User: The target is a bacterial HIT domain-containing protein.

Target sequence: MAFDYDSENIFAKILRGEIPNDTVLETEHSLAFRDIRPQAPVHVLVIPKGAYISYDHFAQEASEAEIVDYVRAIGEVCRMEGVEGDGFRMISNAGEHGVQEVPHLHVHILGGRPLGRMLQQA

Starting nanobody sequence: EVQLVESGGGLVQPGGSLRLSCAASGFEFNNFAMSWVRQAPGKGLEWVATITAYGVETDYVDSVQGRFTISRDNAKKSLYLQMNSLRAEDTAVYYCARTDPWLYHEYIDYAKRGQGTLVTVSS

Expert: All effects on binding here are estimated from computed structures, and none has been tested by experiment.

User: The first round is Y104G in the binder's CDR3, where the tyrosine rests against target R37. What happens?

Expert: Predicted affinity decreases, and the model cannot place the variant reliably. Glycine has no side chain to lay against R37, which probably explains the loss.

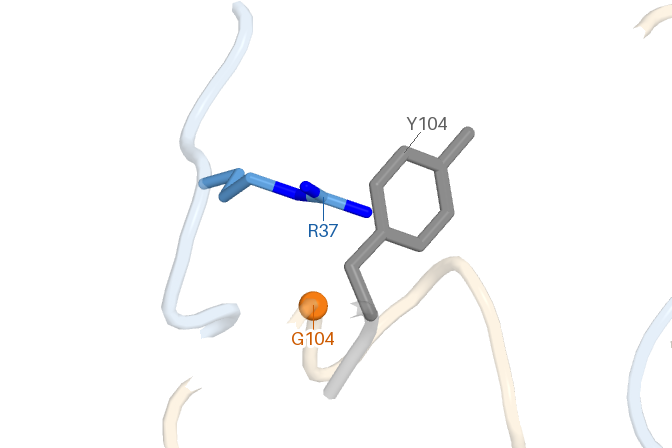
Y104G is shown beside target R37, with the old side chain gray, the new one orange and target residues blue. Each close-up shows one of several predicted models, with close polar atoms joined by dashes; a bond that most other predictions lack is treated as absent in the text.

User: In CDR1, N31 hydrogen-bonds to target D6 and touches target P103. What does N31V do?

Expert: It is predicted to be harmful, with no dependable binding arrangement. Valine's side chain cannot donate a hydrogen bond, so the link to D6 is presumably lost.

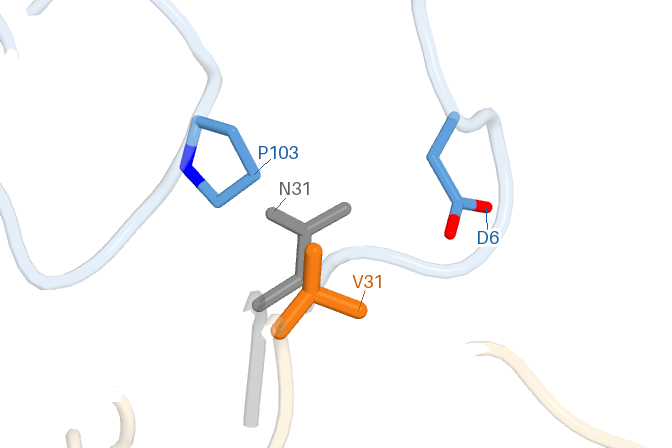
N31V is shown with target D6 and P103.

User: What about F32L, P101T and W102P together? Binder F32 touches target E8, and binder P101 touches target E101. W102 sits among target I10, F11, I14, F33, D35, I36 and L45, hydrogen-bonding to D35 and, through the backbone, to R37.

Expert: The combination lowers predicted affinity and leaves the new contacts uncertain. Taking tryptophan out of that mostly hydrophobic pocket is a plausible cause, but the three effects cannot be separated.

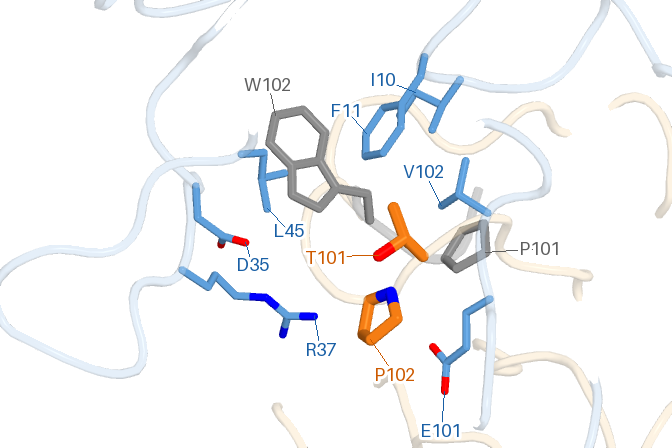
W102P and P101T appear with target residues including I10, F11, D35 and E101.

User: In CDR2, T52 lies against target E101. How does T52R fare?

Expert: Predicted affinity drops, and no convincing complex emerges. Arginine could in principle pair with the glutamate, but it may be too long for the space threonine occupies.

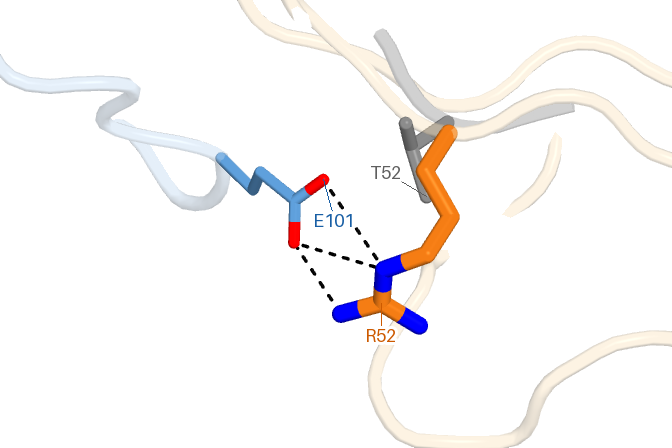
T52R is shown next to target E101.

User: And W102D alone, replacing the tryptophan in the pocket around target I10, F11 and D35?

Expert: This mutation is predicted to be harmful, and the binder's position becomes uncertain. Aspartate would probably leave the hydrophobic lining uncovered while bringing a negative charge near D35.

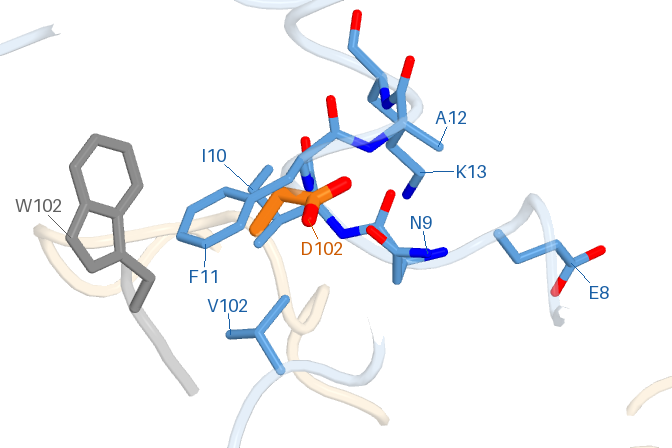
W102D is overlaid on the earlier design's pose, with target residues including I10, F11 and K13.

User: Binder Y54 contacts target G95, E96 and Q100. What does Y54L give?

Expert: A decrease in predicted affinity, without a trustworthy model of the contacts. A broad aromatic ring with a polar tip may cover this fairly polar stretch better than leucine can.

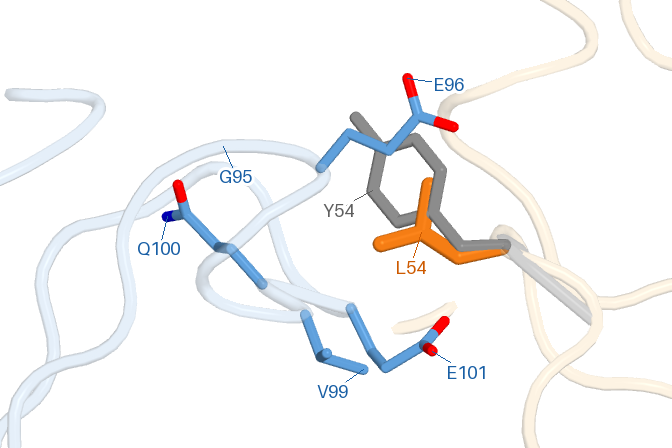
Y54L is overlaid on the earlier design's pose, near target G95, E96, V99, Q100 and E101.

User: How about N31L, at the asparagine that meets target D6 and P103?

Expert: Predicted affinity falls, and the placement is unresolved. Leucine is close to asparagine in size but, like valine, lacks its amide, which suggests that the bond to D6 matters. The starting sequence remains the best design so far.

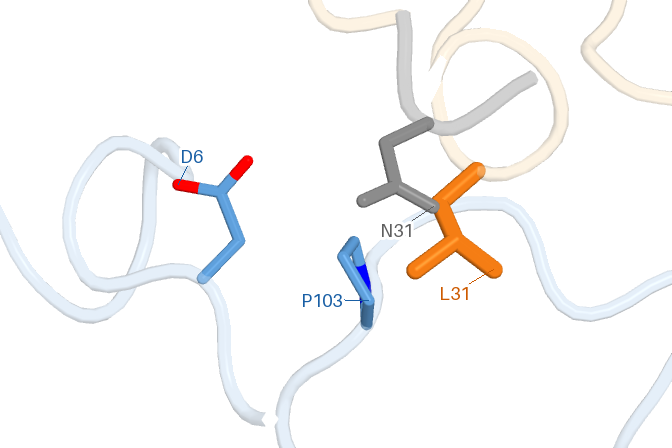
N31L appears beside target D6 and P103.

User: Binder A53 makes a backbone hydrogen bond to target E101. What happens with A53P?

Expert: Predicted affinity increases greatly, making this the best design so far. The proline rests against E101, and the hydrogen bond is gone. These contacts alone do not explain the gain. Proline restricts the backbone, so it may hold CDR2 in a shape that suits the target.

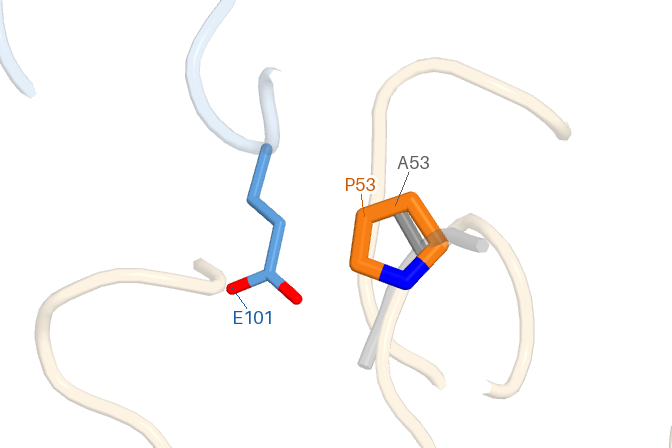
A53P is shown with target E101.

User: With P53 carried forward, what do R98N, W102D and L103F do? Binder R98 forms a salt bridge with target E8, W102 fills the pocket, and L103 touches target I10.

Expert: Together they are predicted to be very harmful, and the complex cannot be modeled with confidence. Losing both the salt bridge and the pocket's aromatic ring is a likely reason, though each mutation's share is unknown.

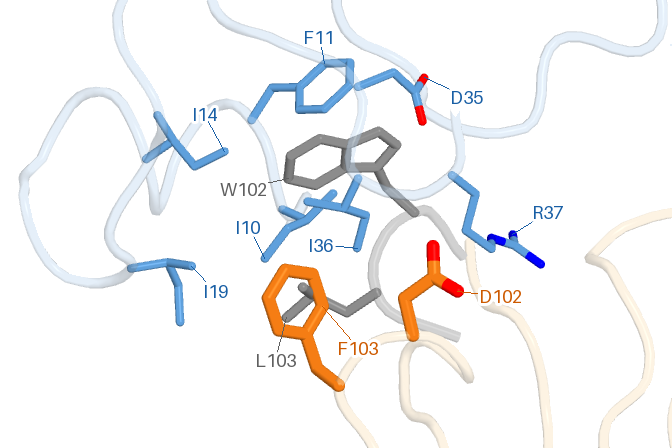
W102D and L103F are overlaid on the earlier design's pose, with target residues including I10, F11, D35 and I36.

User: What about Y104R, at the tyrosine lying against target R37?

Expert: It is predicted to be helpful and joins P53 in the best design so far. R104 hydrogen-bonds to the backbone of target I36. Its length and hydrogen-bond donors probably let it reach a backbone carbonyl, outweighing any repulsion from R37.

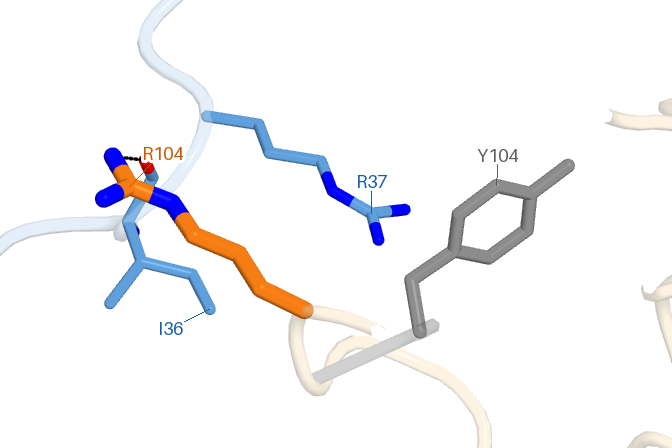
Y104R is shown with target I36 and R37.

User: Binder F32 touches target E8. How does F32Y compare?

Expert: Predicted affinity is essentially unchanged, so the best design so far keeps F32. The tyrosine hydrogen-bonds to target D6, but that bond may only repay the cost of taking both polar groups out of water.

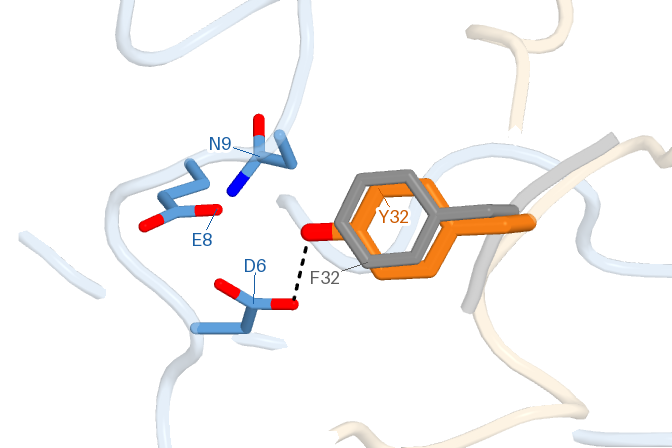
F32Y appears with target D6, E8 and N9.

User: This round combines E28R, R98N and D100E. Binder E28 grazes target D6, R98 pairs with target E8, and D100 touches target I10 while forming a salt bridge with target K13. What is the result?

Expert: Predicted affinity decreases sharply, and the new contacts cannot be read reliably. Disturbing both salt bridges could be responsible, but no single mutation can be blamed.

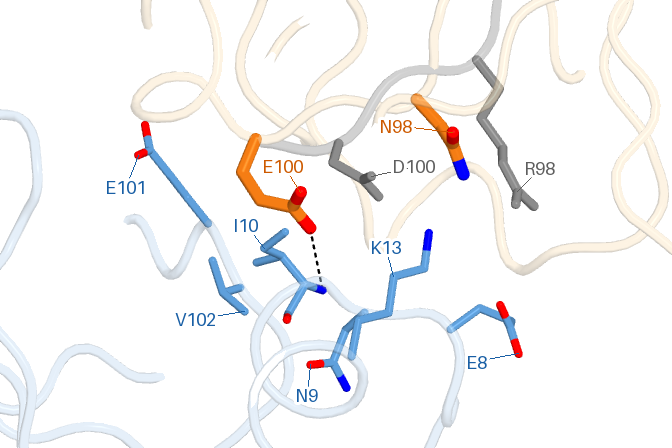
D100E and R98N are shown with target residues including E8, I10 and K13.

User: And R104G, at the arginine bonded to the backbone of target I36?

Expert: It is predicted to be very harmful, leaving no well-defined binding position. Glycine cannot reach across as arginine or tyrosine does, and it may also make CDR3 too flexible.

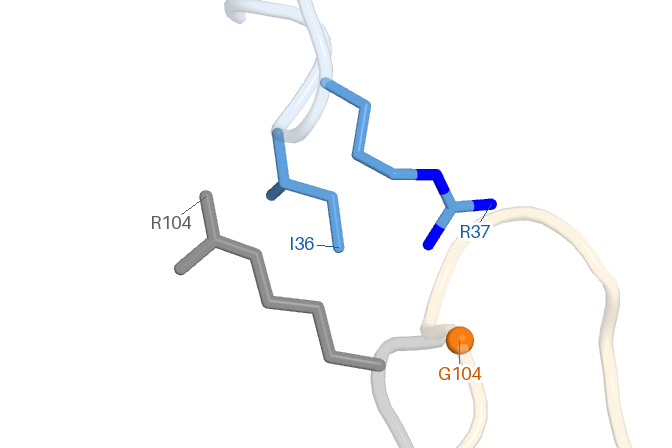
R104G appears beside target I36 and R37.

User: Binder W102 still occupies the pocket and bonds to target D35. What does W102G do?

Expert: Predicted affinity falls steeply, and the model finds no reliable fit. Glycine would leave the pocket empty. Together with W102D, this suggests that the large indole ring anchors the interface.

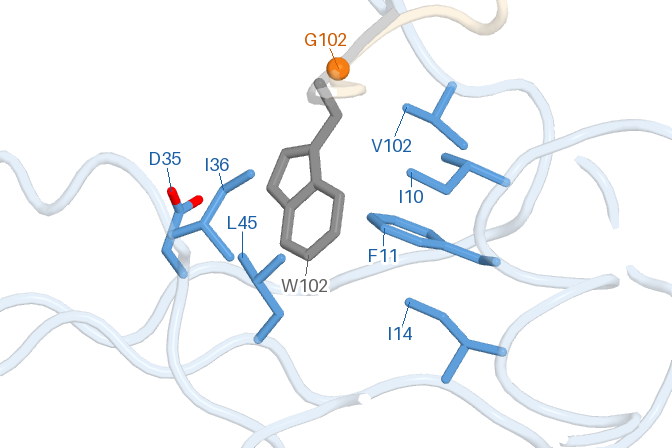
W102G is shown among target residues including I10, F11, I14, D35 and L45.

User: What about E28I, F32Y and E57D? Binder E28 brushes target D6, F32 touches target E8, and E57 has no lasting target contact.

Expert: Predicted affinity increases, and all three enter the best design so far. I28 lightly touches target D4, Y32 lies against D6 and hydrogen-bonds to it, and D57 sits near the like charge of target E101. Removing a negative charge near D4 and D6 may help. F32Y alone is predicted to be harmless but no better, so the gain probably involves the other mutations or the combination.

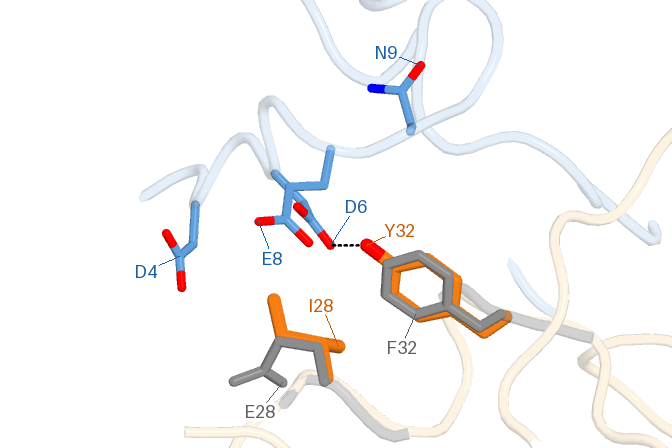
F32Y and E28I appear with target D4, D6, E8 and N9.

User: How do Y32R, Y54N and P101F fare? Binder Y32 bonds to target D6, Y54 covers target G95, E96, V99 and Q100, and P101 touches target E101 and V102.

Expert: They bring a large decrease in predicted affinity, with the binding geometry left in doubt. Two aromatic contacts and a rigid proline are replaced at once, and any of these losses could contribute.

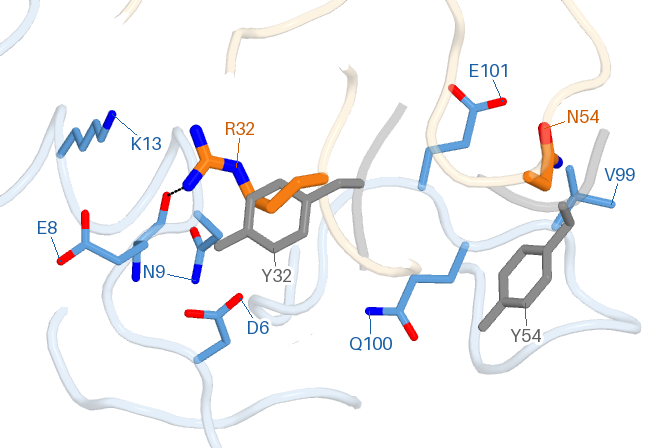
Y54N and Y32R are shown with target residues including D6, E8, V99 and Q100.

User: Binder D100 touches target I10 and pairs with target K13. What happens with D100Y?

Expert: The mutation is predicted to be harmful, so D100 stays. Tyrosine contacts both I10 and K13, but the salt bridge disappears. The added bulk apparently does not make up for the charge pairing.

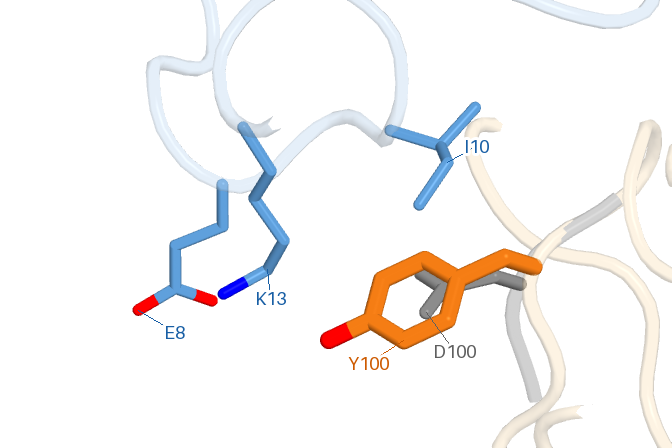
D100Y appears with target E8, I10 and K13.

User: What does N31V do in the best design so far, where N31 still bonds to target D6 and touches target P103?

Expert: Predicted affinity decreases greatly, and N31 is kept. Valine retains the contact with P103 but loses the bond to D6. As with the earlier valine and leucine variants, the missing polar group is the likely cause.

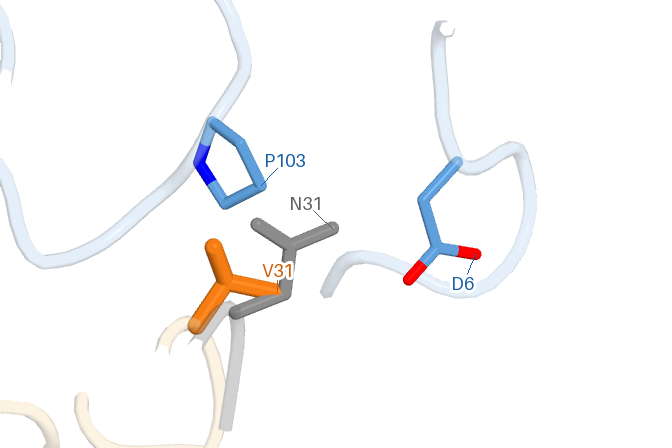
N31V is drawn alongside target D6 and P103.

User: Which design comes out best overall?

Expert: The one carrying E28I, F32Y, A53P, E57D and Y104R: EVQLVESGGGLVQPGGSLRLSCAASGFIFNNYAMSWVRQAPGKGLEWVATITPYGVDTDYVDSVQGRFTISRDNAKKSLYLQMNSLRAEDTAVYYCARTDPWLRHEYIDYAKRGQGTLVTVSS

Its predicted affinity is far higher than that of the starting design, and its interface is modeled with moderate confidence.

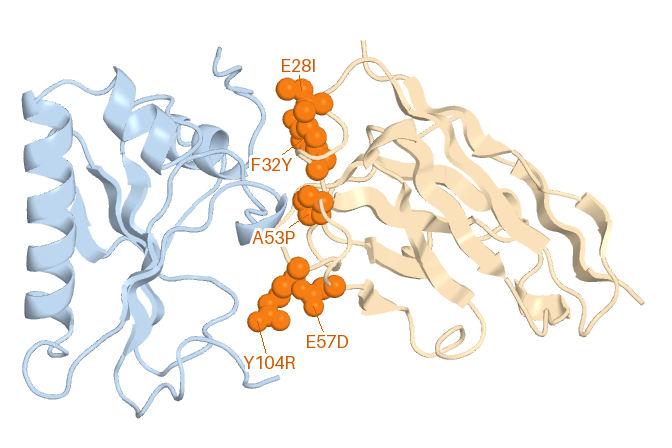
The whole final complex is shown with the target pale blue, the binder pale orange and side chains that differ from the start as orange spheres.

User: What does this target want from a binder?

Expert: In CDR3, the predictions favor tryptophan at 102, filling the target's hydrophobic pocket and bonding to D35. They also favor aspartate at 100, opposite target K13. Binder R98 pairs with target E8, though it is never changed alone. Position 104 does best with a long side chain, with arginine ahead of tyrosine and glycine behind both. In the final model, R104 lies against target R37 despite their like charges, so its earlier bond to I36 may not be the whole explanation.

In CDR1, the predictions favor asparagine at 31 as a hydrogen-bond partner for target D6, while either phenylalanine or tyrosine serves at 32. In CDR2, they favor proline at 53 against target E101, flanked by a compact threonine at 52 and tyrosine at 54. I28 and D57 are supported only as part of a combination.

The predictions argue against glycine or aspartate at 102, glycine at 104, aliphatic side chains at 31, arginine at 52, leucine at 54, and trading the salt bridge at 100 for an aromatic contact.